# Designing a minibinder for a Bifidobacterium glutamine N5-methyltransferase

A tryptophan on a β-strand is the landmark of this site on a Bifidobacterium glutamine N5-methyltransferase. Around it lie a strand edge, a short helix and glycine-rich loop residues. All structures and outcomes here are computed, and none has been measured in an experiment.

Target sequence, possibly a single domain: MAEIMTIKLGGRTNFVEEIPYGGGAKRSQYGWEEGMTEDQCWEAAQGWWRLEPGRAIRAKLALVLNNDSEVVAIGRIEGVVKGEDRLWLLGKQDATGYEQWLHKHVNRNRSQNPIAYFDEKRFVKPEDVTAETADIIIDDAKN

Starting 65-residue binder: MEEILIVIKRSGLLIELLDRDAIIEKVEIRKDEFGGVPYYKIDFEVRYPDTDETEELQIYKRMDD

The binder's third strand pairs with the target's strand edge at V80 and K82, while its helix brings L17 against target W88. Each round alters the current lead, initially this starting design. Residues belong to the binder unless marked as the target's.

## Round 1: R10Y and I59V

R10, on the helix, has no lasting target contact, while I59, on the third strand, rests against target V81. The variant is predicted to bind more avidly than the starting design, and it becomes the current lead.

Y10 lies against target L90 and hydrogen-bonds to the backbone of target E78, whereas the shorter V59 only grazes its neighbours. The tyrosine, offering both a nonpolar ring and a hydroxyl, is the plausible source of the gain, though it is not tested alone.

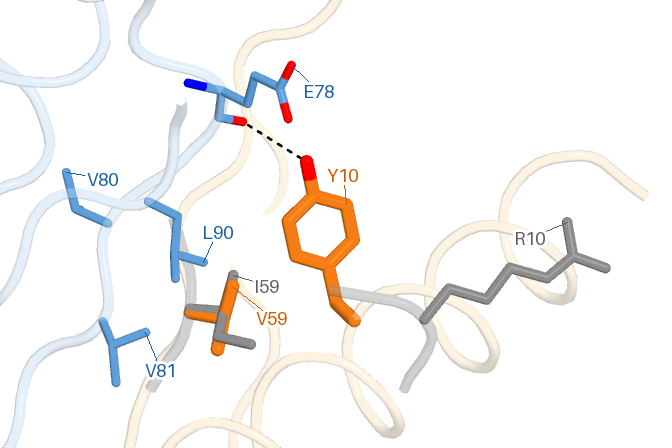
R10Y and I59V beside target E78, V80, V81 and L90, with old side chains gray, new ones orange and target residues blue. These views use one predicted model apiece and draw its polar contacts as dashes; the discussion ignores those that don't recur across predictions.

## Round 2: E55M and R62L

On the third strand, E55 skims target G23. R62 hydrogen-bonds to the backbone of target I57, A59 and I77 and leans on target I57 and K60. Relative to the current lead, the pair probably binds worse in the model and is dropped.

M55 settles on target G23, and L62 on target I57 and R58. Leucine cannot replace arginine's hydrogen bonds to backbone carbonyls, which may outweigh the new nonpolar contact.

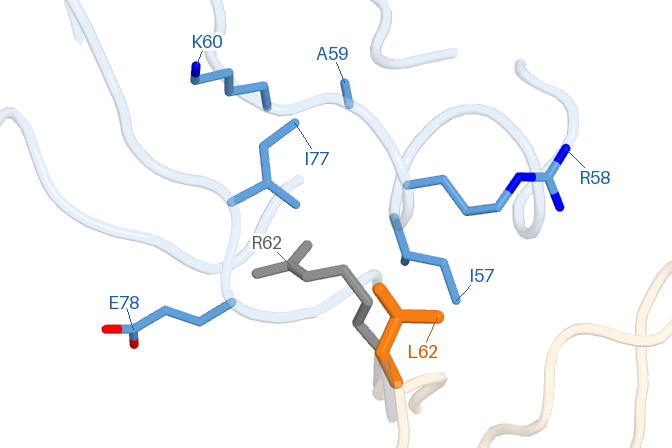
R62L with target I57, R58, A59, K60, I77 and E78.

## Round 3: Y10E, E56S and Y60L

Y10 contacts target E78 and L90, and E56 brushes target K82 and G83. Y60, on the third strand, covers target P53, V80 and K82. Bottom line on these changes: much poorer predicted binding, so none is kept.

E10 puts a negative charge near target E78, L60 no longer reaches target K82, and S56 stays peripheral. The binder shifts, pulling L17 off target V81 and W88. Charge repulsion and the loss of two aromatic rings could both contribute.

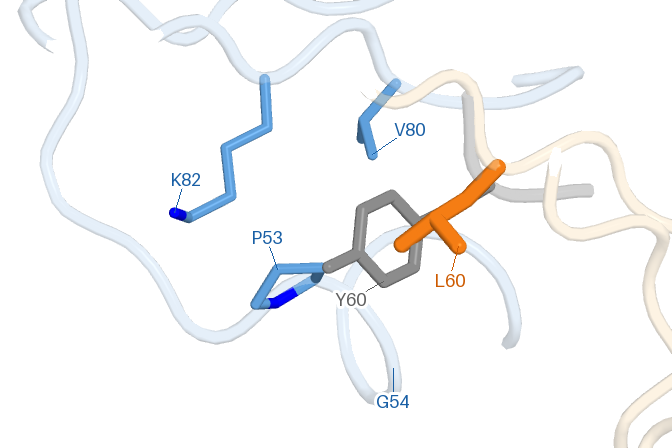
Y60L with target P53, G54, V80 and K82.

## Round 4: L14I and E56N

L14, on the helix, is only just in reach of target V81, as is E56 of target K82 and G83. The variant shows essentially unchanged predicted binding, and the current lead stands.

I14 sits more closely against target V81 and N56 remains marginal, while Y39 loses target G54. Both positions seem to tolerate modest substitutions.

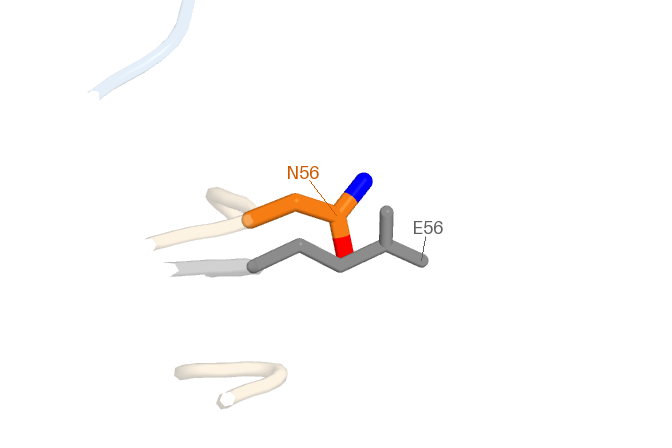
E56N, with no target residue near enough to draw.

## Round 5: Y10D, L18N and L57W

Y10 meets target E78 and L90, while L18 on the helix and L57 on the third strand both lie against target G23. The computed call on this trio is worse, and it is set aside.

D10 makes no lasting contact, and N18 hydrogen-bonds to the backbone of target G24. W57 spreads over target G23, V81, G83 and W88, but the binder moves and L17 loses target V81 and W88. The bulky indole may crowd out the leucine, and losing Y10 may add to the cost.

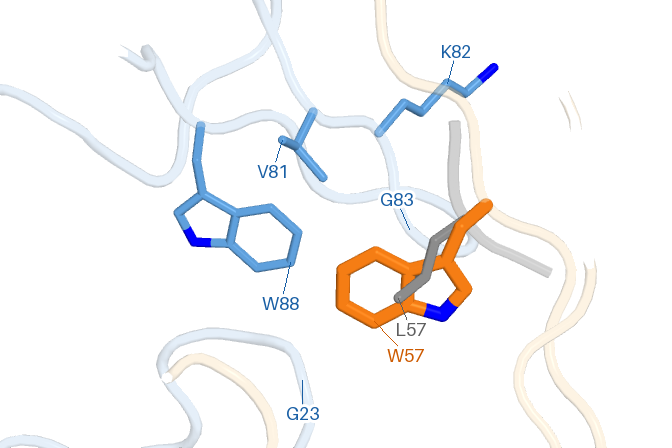
L57W with target G23, V81, K82, G83 and W88.

## Round 6: L17K and V59Y

L17 nestles against target V81 and W88, and V59 lightly touches target V80, V81 and L90. With both changes present, the binder's hold is predicted to loosen, so neither goes forward.

K17 lies along target W88 and L90, bringing a charge to a nonpolar patch. Y59 reaches target G79, V81 and L90, while Y10 loses its contacts. The new ring may compete with Y10 for the same surface.

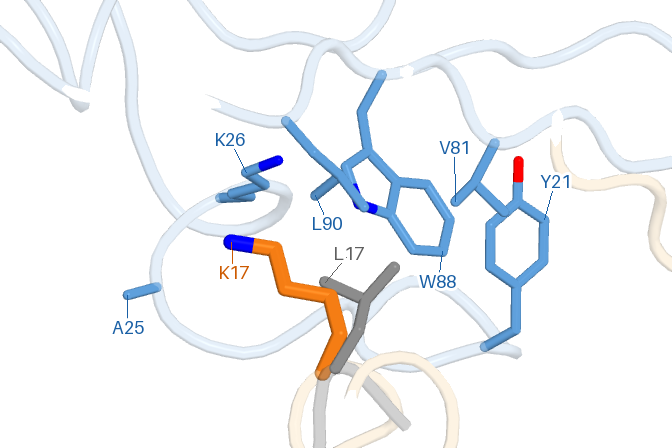
L17K with target Y21, A25, K26, V81, W88 and L90.

## Round 7: L18P and K61V

L18 rests on target G23, and K61, on the third strand, grazes target I57 and E78. The variant is expected to bind far less avidly than the current lead and is discarded.

P18 has no lasting contact, and V61 stays marginal. Y10 leaves target L90, and L17 leaves target V81 and W88. Proline lacks the amide hydrogen used in helical hydrogen bonding, so it may distort the helix that presents both residues.

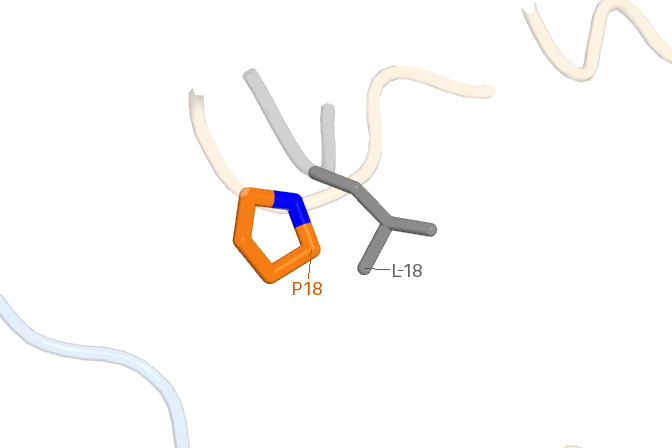
L18P, with the old binder laid onto the new pose and no target residue near enough to draw.

## Round 8: L5E and A22I

Neither L5, on the helix, nor A22, in a loop, has a persistent target contact. Relative to the current lead, the pair is predicted to bind better, and it takes over as the current lead.

The new side chains also stay clear of the target. R62 gains a backbone hydrogen bond with target E78, extending the strand pairing, while Y10 loses its bond to that residue and F34 and Y39 shed some contact. Any benefit is presumably indirect, and the contacts do not establish its cause.

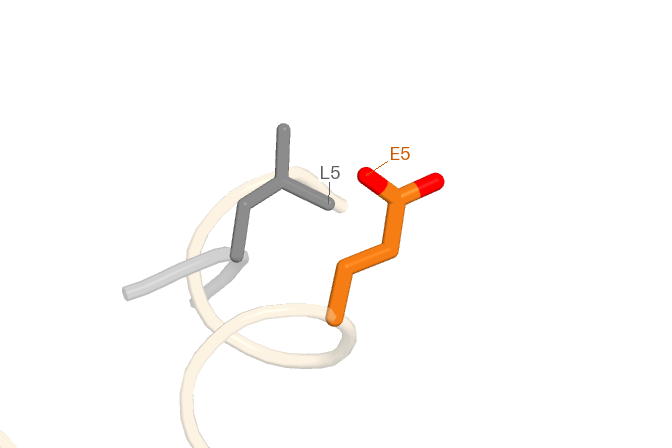
L5E, with no target residue close enough to show.

## Round 9: G35H, Y39N and R62E

G35, in a loop, brushes target R58, and Y39, on the second strand, leans on target I57. R62 hydrogen-bonds to the backbone of target I57, I77 and E78 and touches target K60. Bottom line: poorer predicted binding, and the current lead is retained.

H35 meets target P53, G54 and R58, but N39 loses contact. E62 keeps the backbone pairing with target E78 and forfeits the bonds to target I57 and I77. A carboxylate cannot donate hydrogen bonds to carbonyls, which probably accounts for part of the decline.

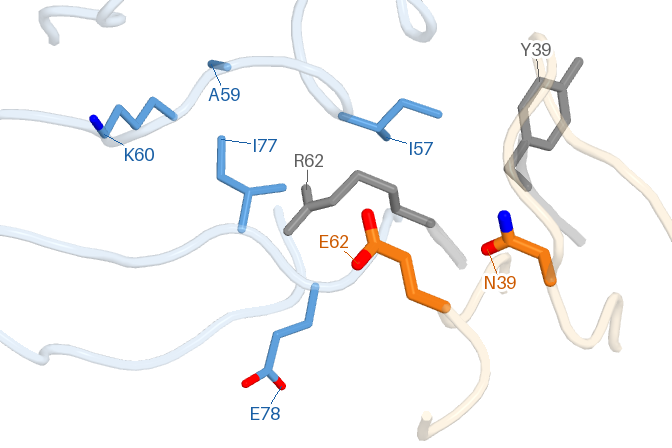
R62E and Y39N with target I57, A59, K60, I77 and E78.

## Round 10: R20H and V59I

R20, in a loop, skims target G24, and V59 loosely borders target V80, V81 and L90. The variant shows about the same predicted binding and is not adopted.

H20 has no lasting contact, while I59 regains its original fit against target V81. Either both effects are small or they cancel.

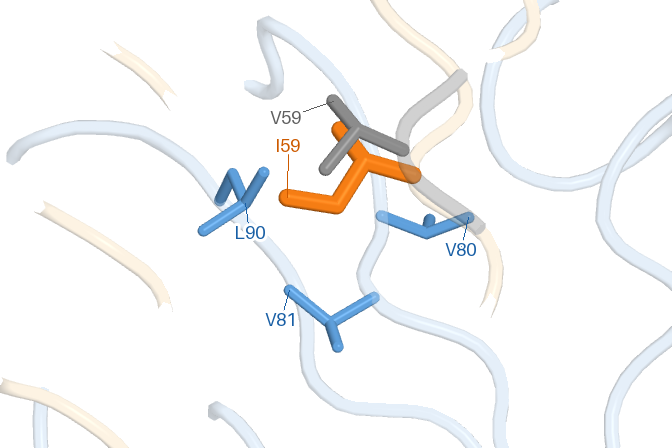
V59I with target V80, V81 and L90.

## Round 11: M1S, I4L and V59I

M1 at the N-terminus and I4 on the helix have no lasting target contact, and V59 again only grazes target V80, V81 and L90. The computed call is better, making this variant the current lead.

S1 and L4 stay off the target, and I59 fits against target V81. Isoleucine's extra carbon may help, but the same change brings no net gain in round 10, so the contacts do not fully explain the result.

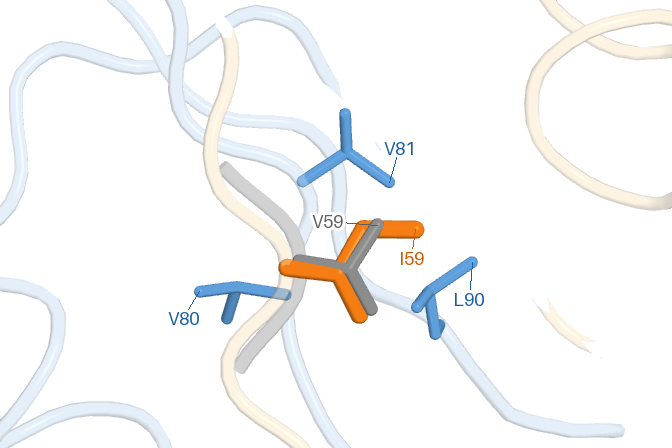
V59I alongside target V80, V81 and L90.

## Round 12: F34Y and K61S

F34, on the first strand, lies against G54 and R58 of the target's helix, while K61 brushes target E78 and G79. With these changes, the binder's hold is expected to loosen sharply, and both are dropped.

Y34 contacts target E52, G54 and R55, and S61 remains marginal. L17 loses target W48, and R62 no longer leans on target E78. Removing a positive charge near that glutamate may matter, but these modest shifts hardly explain so large a drop.

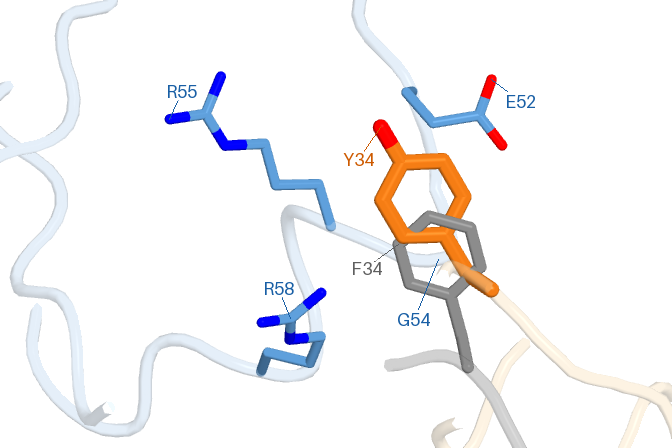
F34Y with target E52, G54, R55 and R58.

## Round 13: L17F, Y39F and E55W

L17 sits among target W48, V81 and W88, Y39 touches target I57, and E55 skims target E84. The modelled variant is likely to bind far less avidly, so the current lead stays.

F17 keeps both tryptophans but loses target V81, F39 still meets target I57, and W55 covers target G23 and G24. The missing hydroxyl or the added bulk could be costly, but no contact singles out a cause.

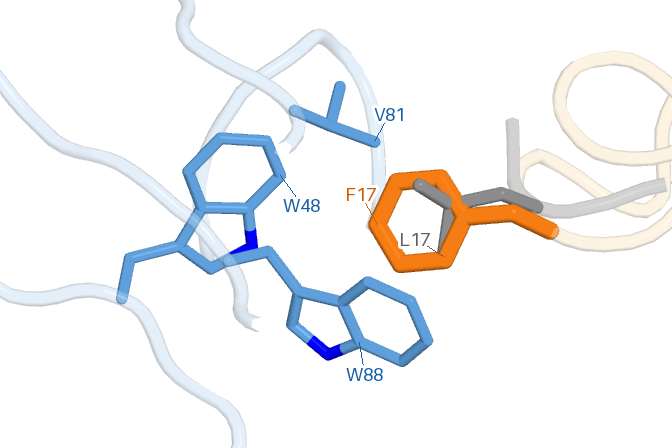
L17F with target W48, V81 and W88.

## Round 14: Y60F and R62T

Y60 spans target P53, I57, V80 and K82. R62 hydrogen-bonds to the backbone of target I57, I77 and E78. Relative to the current lead, the pair is predicted to bind much worse and is not kept.

Both positions preserve their strand pairing, and T62 adds a bond to the backbone of target E78. However, F60 loses target I57, and T62 falls short of target I57, K60 and I77. Strand pairing appears insufficient without side chains that reach across to the target's helix.

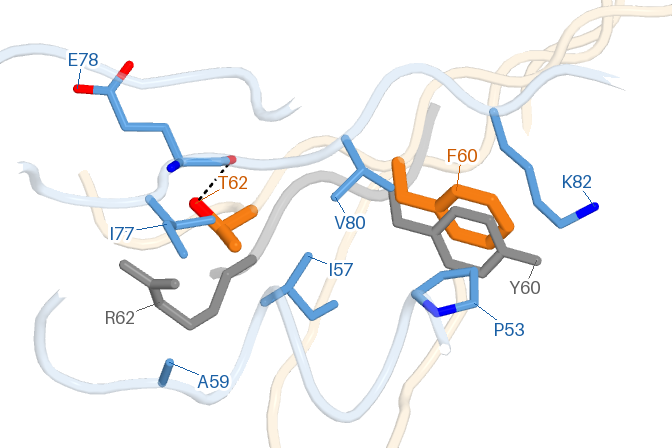
Y60F and R62T with target P53, I57, A59, I77, E78, V80 and K82.

## Round 15: Y10E and Q58E

Y10 rests on target L90, and Q58, on the third strand, pairs its backbone with target K82. Bottom line on this pair: poorer computed binding, leaving the current lead in place.

E58 keeps the pairing but forms no salt bridge with the lysine. E10 has no lasting contact, and R62 loses its pairing with target E78. Uncovering target L90 is a plausible cost, as with the earlier acidic residues at position 10.

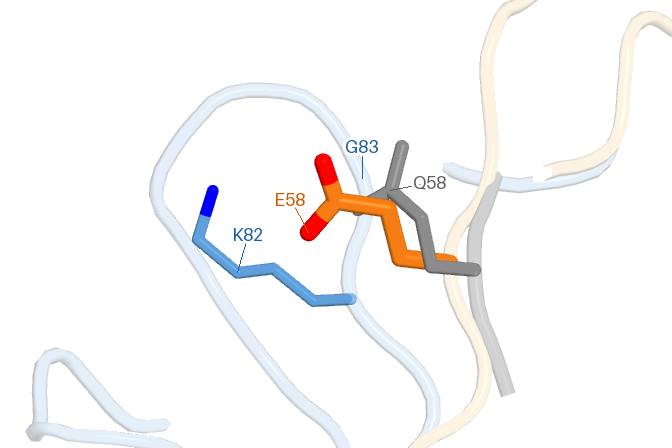
Q58E with target K82 and G83.

## Round 16: Y39W and Q58E

Y39 leans on target I57, and Q58 pairs with target K82. The variant shows greatly reduced predicted binding and is set aside.

E58 again preserves the pairing, and W39 reaches target I57 and G79. However, F34 and V37 lose target R58, and Y60 loses target P53. The larger ring may unseat its neighbours from the target's helix, though Q58E could share the blame.

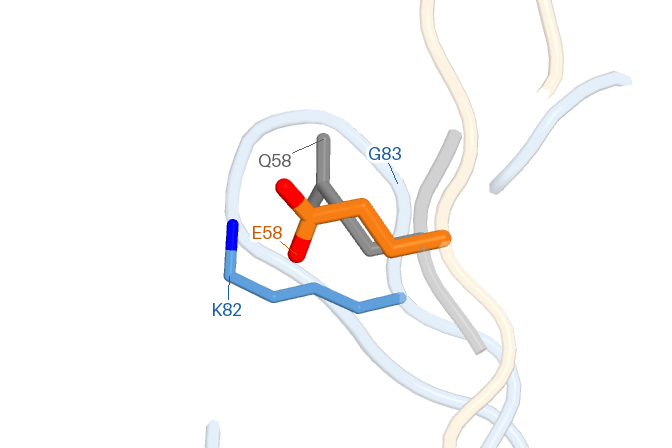
Q58E next to target K82 and G83.

## Round 17: L17F, F34S and K61Y

L17 contacts target W48, V81 and W88, F34 covers target G54 and R58, and K61 grazes target E78 and G79. The computed call is worse, so none of these is carried forward.

F17 loses target W48, Y61 lies against target E78, and Y10 leaves target L90. S34 hydrogen-bonds to the backbone of target G54 but cannot reach target R58. That bond may be poor compensation for a ring's broad surface.

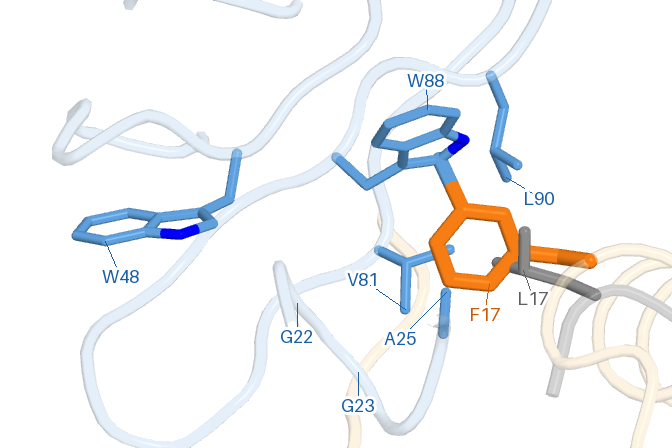
L17F with target G22, G23, A25, W48, V81, W88 and L90.

## Round 18: V37E and Y60I

V37, on the second strand, touches target R58, and Y60 spans target P53, I57, V80 and K82. With both replaced, the binder's hold is predicted to loosen, and the current lead remains.

E37 forms a salt bridge with target K60, while I60 keeps target I57 and V80 but loses target P53 and K82. A surface salt bridge probably cannot repay the lost aromatic coverage.

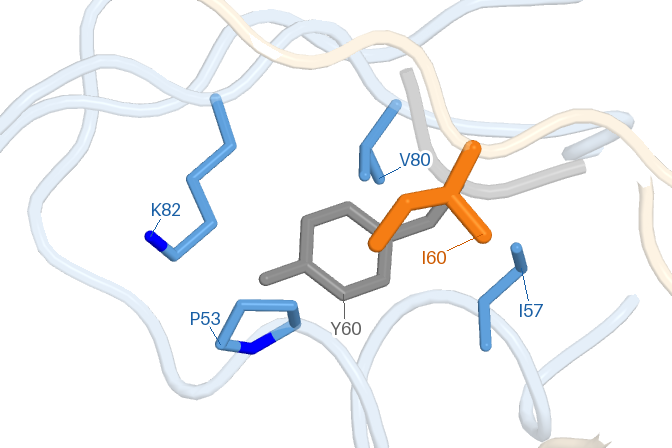
Y60I with target P53, I57, V80 and K82.

## Round 19: L17F and F34W

L17 lies among target W48, V81 and W88, and F34 against target G54 and R58. The variant is expected to bind about as well as the current lead and does not replace it.

F17 trades target W48 for target L90, and W34 covers target E52, G54, R55 and R58. Meanwhile Y10 leaves target L90, and R62 loses its pairing with target E78. Gains and losses may balance, suggesting that phenylalanine at 17 is tolerable in some settings.

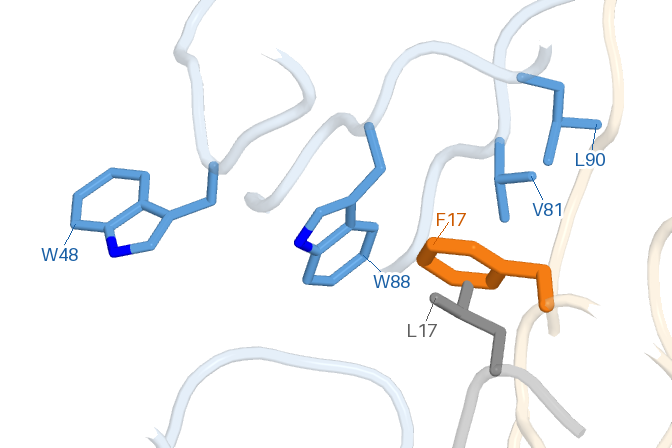
L17F with target W48, V81, W88 and L90.

## The resulting design

The best design comes from round 11 and carries M1S, I4L, L5E, R10Y and A22I, with I59 restored. Its interface is modelled with confidence, and its predicted binding is far better than the starting design's.

Final sequence: SEELEIVIKYSGLLIELLDRDIIIEKVEIRKDEFGGVPYYKIDFEVRYPDTDETEELQIYKRMDD

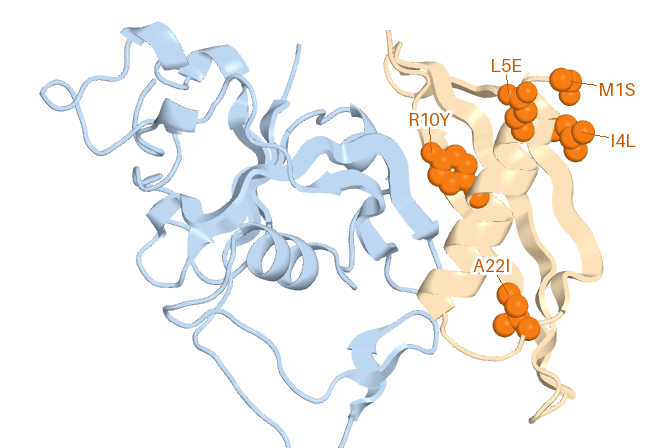
The final complex, with the target pale blue, the binder pale orange and side chains that differ from the start as orange spheres.

## What this target wants from a binder

Because every round combines changes, preferences at single positions are inferences. The predictions favor a binder strand whose backbone at 58, 60 and 62 pairs with target K82, V80 and E78. On that strand, they favor tyrosine at 60 for broad coverage and arginine at 62 to hydrogen-bond to the backbone of target I57 and I77. Every variant replacing either is predicted to bind worse.

On the target's nonpolar patch, the predictions favor tyrosine at 10 over L90, leucine at 17 among W48, V81 and W88, and isoleucine or valine at 59 near V81. Against the target's helix, they favor phenylalanine or perhaps tryptophan at 34, valine at 37 and tyrosine at 39.

They disfavor acidic residues at 10 and 58, lysine at 17, proline in the helix, bulky rings at 55, 57 and 59, and replacing K61. Added contacts tend not to pay when they displace existing ones, while changes away from the interface are worth exploring.